Scientist: A tyrosine sits on a strand in the middle of this site, offering both an aromatic ring and a hydroxyl. It belongs to an N-acetyltransferase from Lactobacillales, possibly just one domain of it, and the binder is a nanobody.

The target sequence is: MKIAMGLLSFISDFKDFDRLNKLCEKYQNEDNRALYLWKDEDTENFIGVIGVEFDDEDVLVRQIAVNPSFRHEGIAHKMLDAVQEINRKKSLMGTLELTSILTHWKEAPK

The starting nanobody is: EVQLVESGGGVVQPGGSLRLSCVASRIKLIPGPMAWYRQTPGNQRDWLATIKGSGRTYYADSVKGRFTVSRDNAKNTVYLQMNSLRPEDTALYYCRDDLSDYWGQGTLVTVSS

A model of the two together, with the target as the first chain:
């Protein structure tokens, strides 16, 4: 959880420690939520986090954060690809704040 | 590529023990439910045990008291400790992220005298 908290704190709303703690408690306590970490194979460091909420037909992407040093390397799109790969029968959606990144991801050539 | 890898299967005598492991190739935090299933030839996969993000555990009646599911967050690994094994426990064992559609290849457990 410490690694995930560090990455989530790159999101402006979660620079506040109380909000960050409450978010992490939701992922720990709510069974329909998952945090996935992205590991950089060259450095073996965790450089991205994606937080999702599941229902029967959809995966709602609630958080995406990438280590600023690794931005512009397509890590966010790679995480979305991985989440879609393990959820082939479901549609990925985003929160209002993430609509742009989800739209660009859906339009990107694969 | 994300993959679930089960390991720890093998051949054991009745009354014996085995510990199965499940690791994701791209590390997954364990806030969601992880589950173990098993399958015998010609049958559907049977649910055995679930560990929730809260740490709460649930078991099928057939394995309650003999099997224990646990997780190690530092290794991002889920375990199934199987004790007092019986010949009817012979099966291919799978772990699963119960929120996803994805299954591993499984690990074979054979219990025979």
């Amino acid at each position: 959880m410490k690694i995930a908290m560090g990455l989530l704190s790159f999101i402006s709303d979660f620079k506040d420690f109380d909000r960050l703690n409450k978010l992490c408690e939701k992922y720990q306590n709510e069974d329909n939520r998952a945090l996935y970490l992205w590991k950089d194979e060259d450095t073996e460091n965790f450089i991205g986090v994606i937080g999702v909420e599941f229902d029967d037909e959809d995966v709602l992407v609630r958080q995406i954060a990438v280590n600023p040093s690794f931005r512009h390397e397509g890590i966010a799109h790679k995480m979305l690809d991985a989440v879609q790969e393990i959820n082939r029968k479901k549609s990925l959606m985003g929160t209002l704040e993430l609509t742009s990144i989800l739209t660009h991801w859906k339009e990107a050539p694969k | 590529e994300v993959q679930l890898v089960e390991s720890g299967g093998g051949v054991v005598q009745p009354g014996g023990s085995l510990r199965l492991s499940c690791v994701a190739s791209r590390i997954k935090l364990i806030p969601g439910p992880m589950a173990w299933y098993r399958q015998t030839p010609g049958n559907q996969r049977d649910w055995l045990a679930t560990i929730k993000g809260s740490g709460r555990t649930y078991y099928a009646d057939s394995v309650k008291g003999r099997f224990t599911v646990s997780r190690d967050n530092a290794k991002n690994t889920v375990y199934l400790q199987m004790n007092s094994l019986r010949p009817e426990d012979t099966a291919l064992y799978y772990c699963r992220d119960d929120l996803s559609d994805y299954w591993g290849q499984g690990t074979l457990v054979t219990v025979s005298s």

Colleague: Numbering each chain sequentially, that is the target's Tyr36, with helices and loops lying around its strand. The structures are computed, and every effect on binding comes from a computational score of the interface, not from an experiment. Each variant is compared with the baseline, the best design up to that point.

Scientist: What does L99N do in the nanobody's CDR3?

Colleague: It scores below the baseline. The binder's Leu99 rests against the target's loop residues Asp31 and Asn32 and the strand residue Phe54. With asparagine there is no reliable model of the complex, so the new contacts are unknown. A polar amide is probably a poor replacement for leucine beside a phenyl ring.

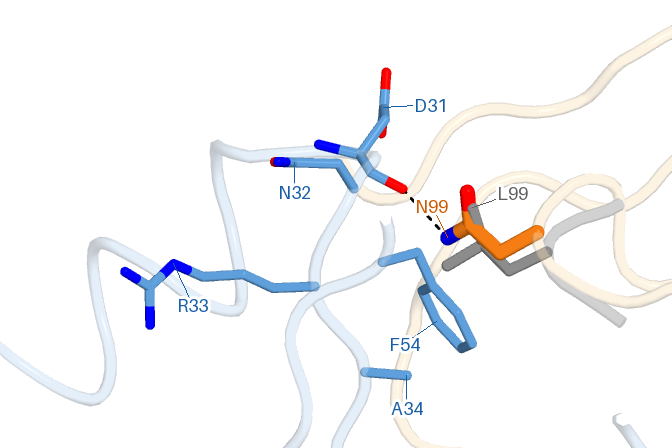
L99N is shown near the target's Asp31, Asn32 and Phe54, with the old side chain gray, the new one orange and target residues blue. Dashes in these pictures mark polar contacts in a single prediction; the text follows the consensus of the predictions, so the two can differ.

Scientist: And L29G, in CDR1?

Colleague: Predicted affinity decreases. The binder's Leu29 only grazes the target's Leu35, yet the glycine variant cannot be placed with confidence. So light a contact hardly explains the result, though leucine may help shape a loop that glycine leaves too flexible.

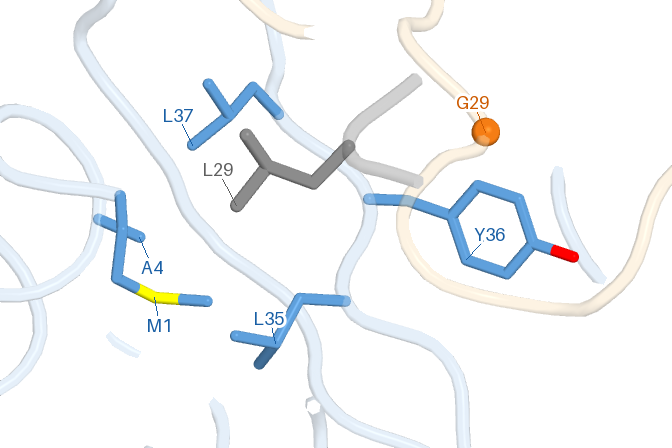
L29G is laid onto the earlier design's pose, beside the target's Leu35, Tyr36 and Leu37.

Scientist: How does D101Y fare in CDR3?

Colleague: It underperforms in silico. The binder's Asp101 makes a backbone-to-backbone hydrogen bond with the target's Ile86, lies against Asn87 and Lys89, and hydrogen-bonds to the backbone of Arg88 and Lys89. A short acidic side chain suits that basic stretch. Tyrosine drops the charge and adds bulk, which may be why no dependable arrangement emerges.

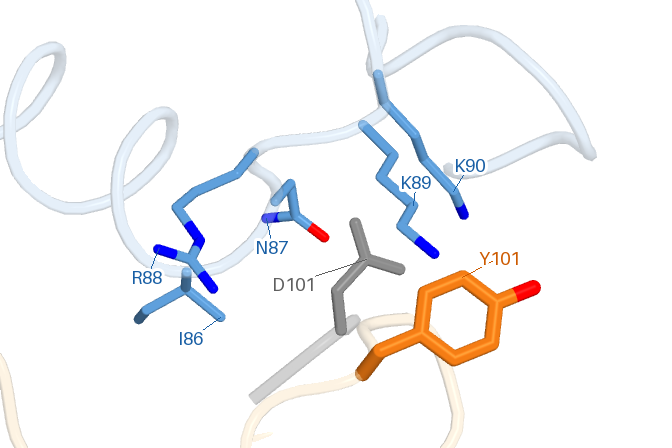
D101Y is shown with the target's Ile86, Asn87, Arg88 and Lys89.

Scientist: What about its neighbour, with S100R?

Colleague: That variant is expected to be a weaker binder. The nanobody's Ser100 sits against Ile86 on a target helix, while the arginine model is too uncertain to read. A long, charged side chain may not fit where serine does.

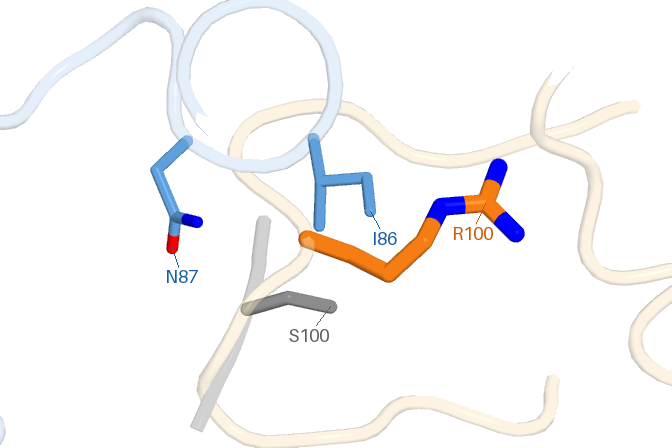
S100R is shown beside the target's Ile86 and Asn87.

Scientist: Back at position 99, what happens with L99K?

Colleague: Predicted affinity falls, and the placement becomes unreliable. One might imagine lysine pairing with the target's Asp31, but nothing here supports that. As with asparagine, the likely cost is losing leucine's nonpolar fit against the target's Phe54.

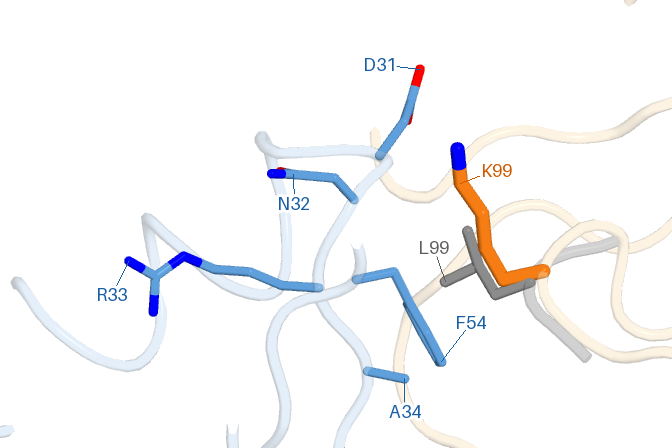
L99K is shown among the target's Asp31, Asn32, Arg33 and Phe54.

Scientist: How does S100N compare?

Colleague: It scores below the baseline, with no trustworthy structure to show what replaces serine's contact with the target's Ile86. Asparagine is neutral, so charge cannot account for both substitutions here. Both are larger than serine, which suggests limited room.

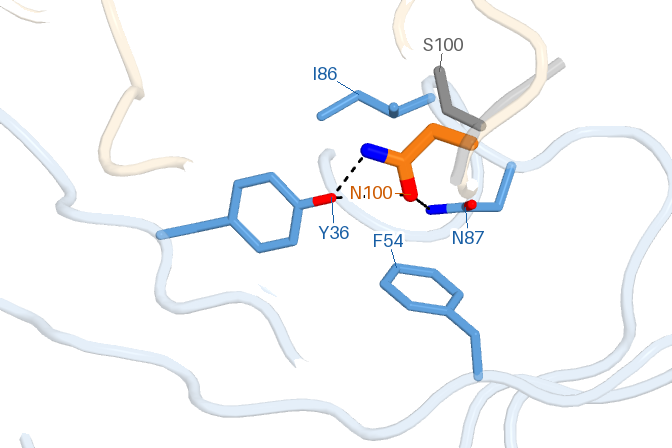
S100N is shown with the target's Tyr36, Phe54, Ile86 and Asn87.

Scientist: Moving to CDR2, what does S54Q give?

Colleague: An expected weaker binder. The nanobody's Ser54 hydrogen-bonds, backbone to backbone, with Gln28 on a target helix. Glutamine could in principle keep that bond, so the old contact does not explain the loss, and the variant's position is unresolved. Perhaps the longer side chain hinders the close approach.

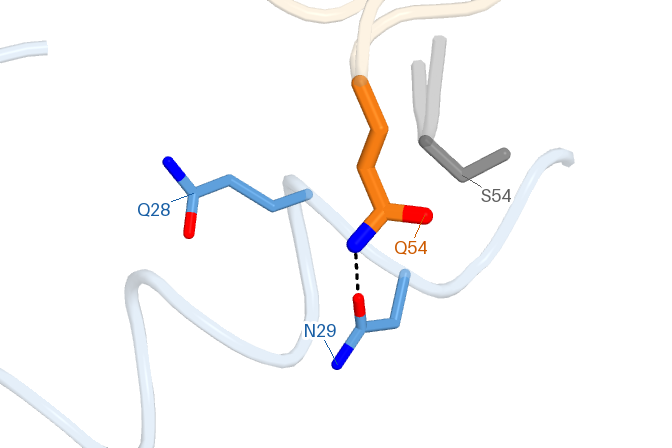
S54Q is shown next to the target's Gln28 and Asn29.

Scientist: What about P31A in CDR1?

Colleague: Predicted affinity increases. The binder's Pro31 touches the target's Tyr27, Gln28 and Leu35. Ala31 keeps the Tyr27 contact and forms a backbone hydrogen bond with Leu35. Proline has no backbone NH to donate and restricts the chain, so removing it plausibly lets CDR1 pair with the target strand. Elsewhere the binder's Leu29 now meets the target's Ala34, its Ile30 meets Leu35, and its Leu99 meets Arg33. P31A enters the baseline.

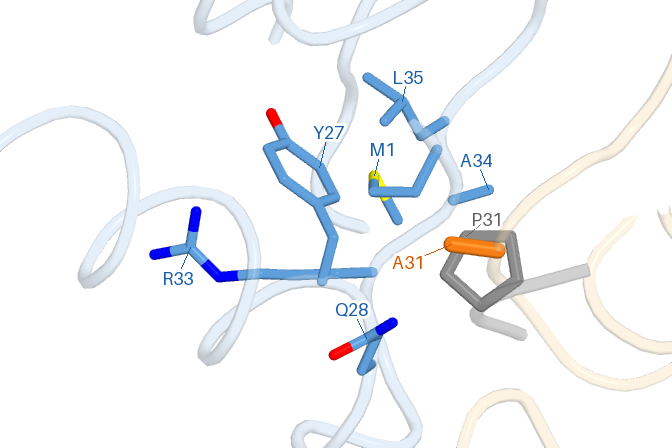
P31A is shown with the target's Tyr27, Gln28 and Leu35.

Scientist: On that baseline, how does G53Y do in CDR2?

Colleague: It underperforms in silico. The binder's Gly53 just brushes the target's Gln28, and the tyrosine variant has no well-defined docking arrangement. The ring may crowd the helix, or the turn may need backbone angles that come most easily to glycine.

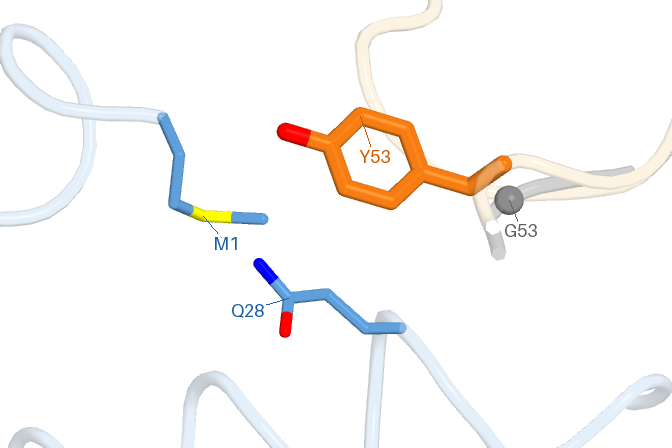
G53Y is shown near the target's Met1 and Gln28.

Scientist: And L29I, in CDR1?

Colleague: This one scores below the baseline. The binder's Leu29 now nestles against the target's Ala34 and Tyr36, whereas the isoleucine variant yields no credible complex. The two residues are equally large and similarly hydrophobic, so isoleucine's branch close to the backbone is the likely difficulty.

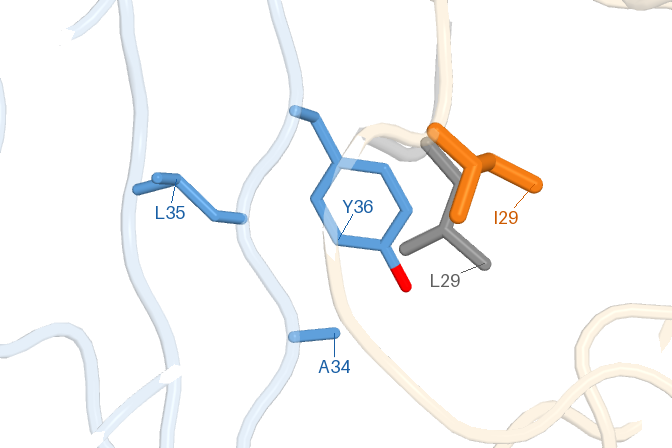
L29I is shown against the target's Ala34, Leu35 and Tyr36.

Scientist: Further along CDR1, what does P33L do?

Colleague: Predicted affinity is essentially unchanged. The binder's Pro33 lies at the fringe of the target's Asp31 and Arg33. Leucine makes fuller contact with Asp31, while the binder's Leu99 loses its contact with Arg33. These may offset each other, and a nonpolar group has little to gain beside a carboxylate. Proline stays.

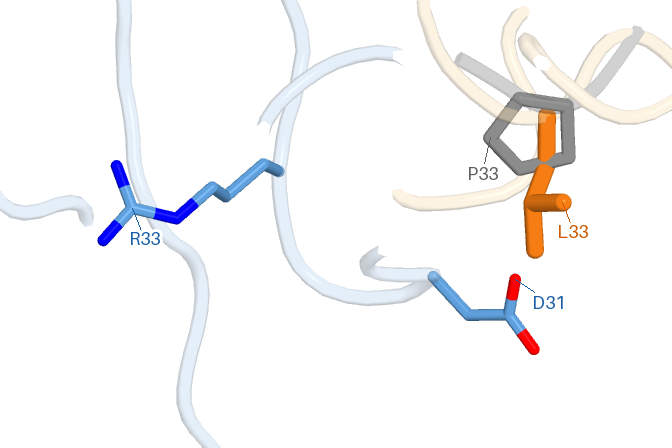
P33L is shown beside the target's Asp31 and Arg33.

Scientist: What comes of L29F?

Colleague: It is expected to be a weaker binder. Leucine's snug contact with the target's Ala34 and Tyr36 gives way to a ring that only skims Leu35 and Tyr36. Taken with glycine and isoleucine, this suggests the position depends on leucine's particular shape.

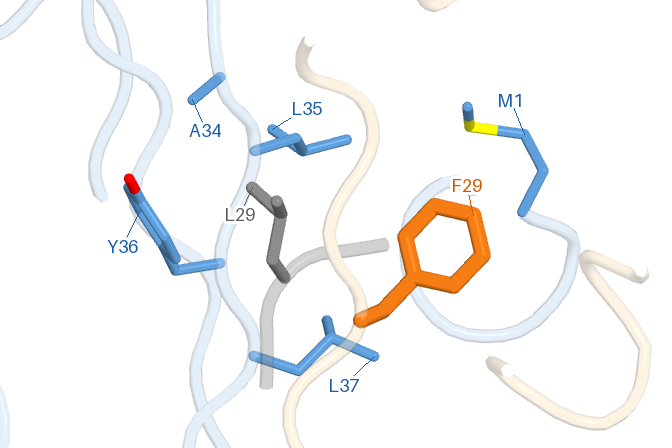
L29F is shown with the target's Ala34, Leu35 and Tyr36.

Scientist: And L99Y in CDR3?

Colleague: Predicted affinity decreases. In this baseline the binder's Leu99 fits among the target's Asn32, Arg33 and Phe54. Tyrosine might seem a natural partner for Phe54, but the model gives no firm placement. Its long, rigid ring may not suit the space.

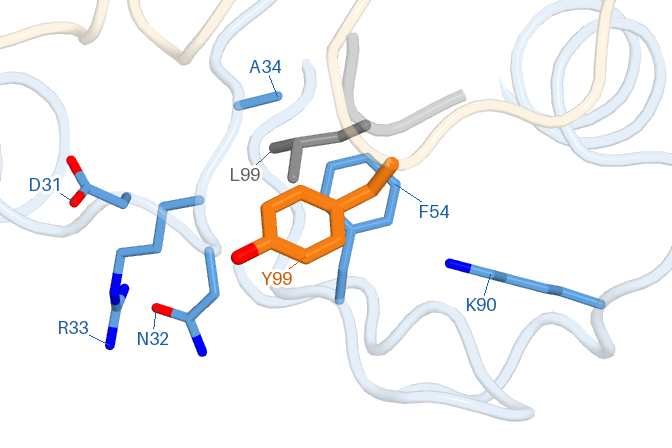
L99Y is shown among the target's Asn32, Arg33 and Phe54.

Scientist: How about P33Y in CDR1?

Colleague: It scores far below the baseline. Proline's faint contacts with the target's Asp31 and Arg33 cannot explain so large a drop, and the tyrosine complex is too uncertain to interpret. Since leucine is tolerated, proline itself seems dispensable, and the size of the aromatic ring is the likelier problem.

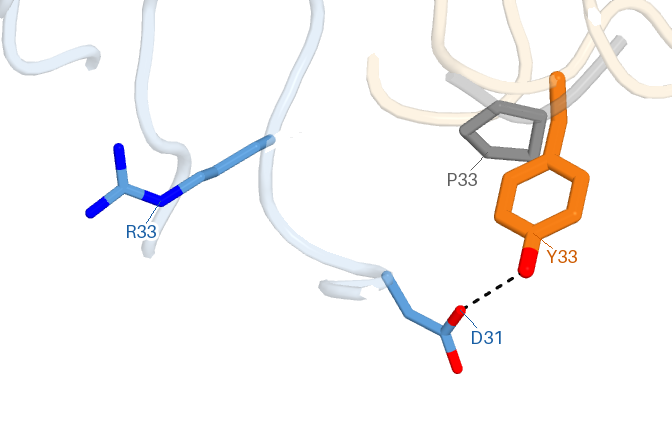
P33Y is shown near the target's Asp31 and Arg33.

Scientist: What does Y102F do at the end of CDR3?

Colleague: It outperforms the baseline in silico by a wide margin. Both rings lie against the target's Ile86, and the only chemical difference is the hydroxyl. Around it, the binder's Ser100 gains hydrogen bonds to the target's Tyr36 and Asn87. Meanwhile the binder's Asp101 loses its backbone bond with Ile86 and its contact with Asn87, and the binder's Arg26 loses its salt bridge with the target's Glu41.

Scientist: Does that account for the size of the effect?

Colleague: Not clearly, since contacts are both gained and lost. A wholly nonpolar ring may sit more comfortably by isoleucine and let CDR3 settle differently. Y102F joins P31A in the baseline.

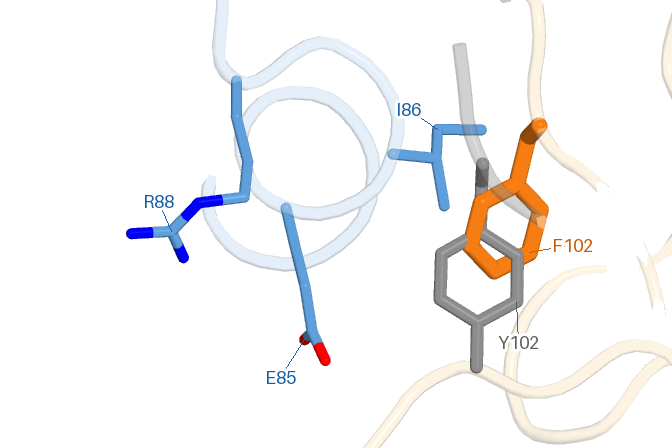
Y102F is shown with the target's Glu85, Ile86 and Arg88.

Scientist: Returning to CDR1, what about A31I?

Colleague: It scores about level with the baseline. Isoleucine keeps alanine's contact with the target's Tyr27 and the backbone bond with Leu35, and adds contacts with Met1, Gln28 and the rest of Leu35. The binder's Arg26 also regains its salt bridge. That all this brings no clear benefit suggests the backbone bond matters more here than side-chain size. Alanine is retained.

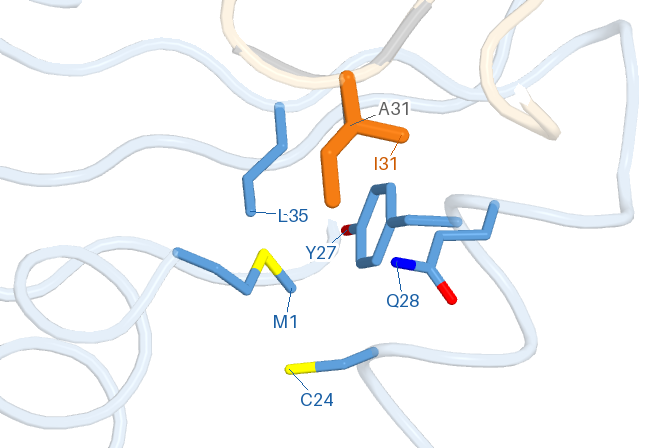
A31I is shown among the target's Met1, Tyr27, Gln28 and Leu35.

Scientist: And L99I in CDR3?

Colleague: It underperforms in silico. Isoleucine touches the same target residues as leucine, Asn32, Arg33 and Phe54, and the salt bridge from the binder's Arg26 reappears, so the contacts do not explain the decline. With asparagine, lysine and tyrosine also falling short, the inference is that this spot favors leucine's shape as well as its nonpolar character.

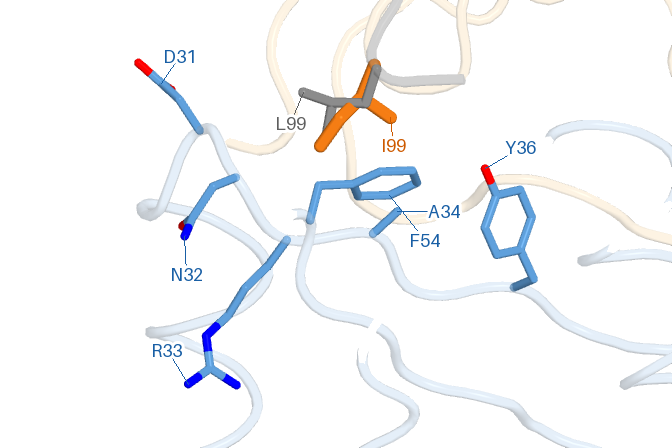
L99I is shown with the target's Asn32, Arg33 and Phe54.

Scientist: What does K28I do in CDR1?

Colleague: The variant is expected to be a stronger binder. Lysine and isoleucine both make a backbone hydrogen bond with the target's Leu37 and lean against its Phe46. Isoleucine probably offers that ring a better nonpolar surface, favors an extended backbone, and removes a positive charge near the target's Lys39. The binder's Arg26 pairs with the target's Glu41 again, but it also does so in A31I and L99I, so that bridge alone is an unlikely explanation. K28I is carried into the baseline.

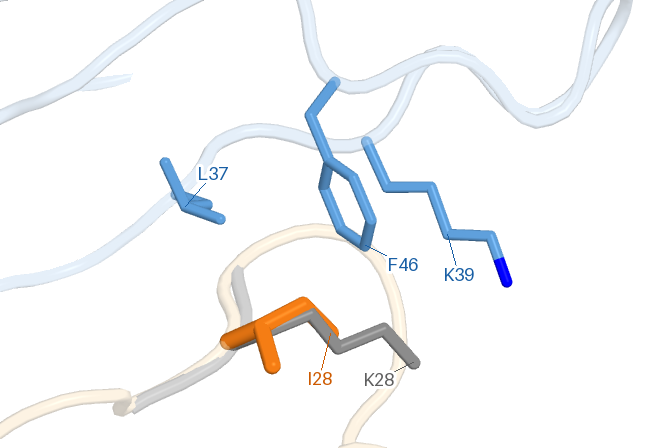
K28I is shown beside the target's Leu37, Lys39 and Phe46.

Scientist: And I28R at the same position?

Colleague: Predicted affinity decreases. Arginine preserves the backbone bond with the target's Leu37 and the contact with Phe46, but brings its positive charge close to the target's Lys39. Repulsion is a reasonable reading, and it fits lysine also scoring below isoleucine. The baseline keeps Ile28.

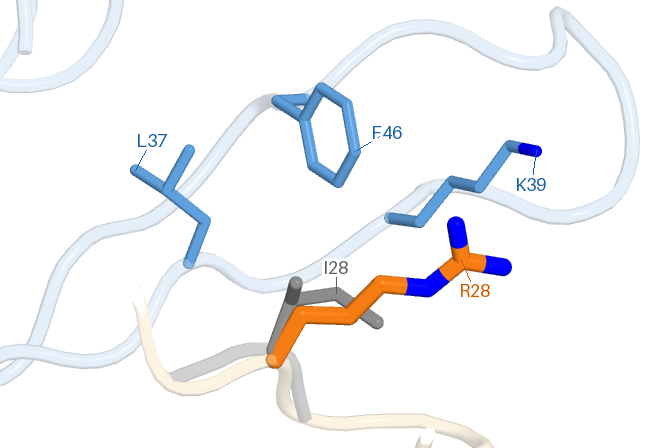
I28R is shown with the target's Leu37, Lys39 and Phe46.

Scientist: Which design comes out best overall?

Colleague: The one carrying K28I/P31A/Y102F. It scores far above the starting nanobody, and its interface is modelled with confidence.

Its sequence is: EVQLVESGGGVVQPGGSLRLSCVASRIILIAGPMAWYRQTPGNQRDWLATIKGSGRTYYADSVKGRFTVSRDNAKNTVYLQMNSLRPEDTALYYCRDDLSDFWGQGTLVTVSS

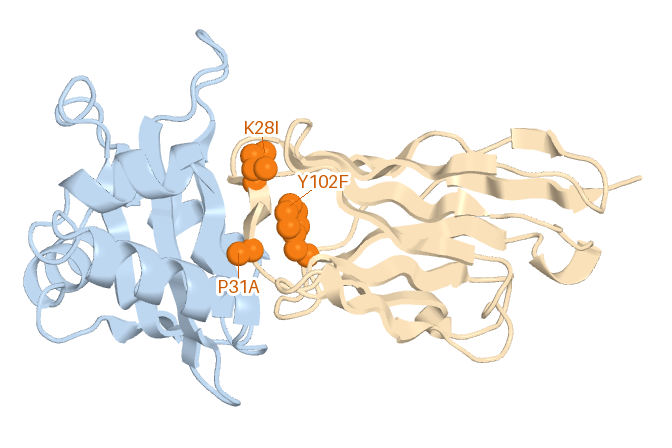
The whole final complex is shown with the target pale blue, the binder pale orange and the side chains that differ from the start as orange spheres.

Scientist: So what does this target want from a binder?

Colleague: The predictions favor a CDR1 that runs along the target's strand, backbone to backbone. The binder's Arg26 bonds in this way with the target's Lys39, its Ile28 with Leu37, and its Ile30 and Ala31 with Leu35. Binder position 31 does better with an available NH, from either alanine or isoleucine, than with proline.

Nonpolar side chains fill in around that pairing. The binder's Ile27 covers the target's Tyr36, Trp38 and Ala82, its Ile28 meets Phe46, and its Leu29 meets Ala34 and Tyr36. In CDR3, the models prefer leucine at 99 against the target's Phe54, and a small serine at 100, aspartate at 101 and phenylalanine at 102 around the target's Ile86. Polar contacts complete the modelled interface, though their individual worth is uncertain: the binder's Arg26 with the target's Glu41, its Lys52 with Asp31, its Asp97 with Tyr36, and its Ser54 backbone with Gln28.

On the binder, the predictions disfavor a positive charge at 28, tyrosine at 33, 53, 101 or 102, and larger side chains at 54 or 100. They also favor leaving Leu29 and Leu99 alone, since even isoleucine is expected to bind more weakly in either place.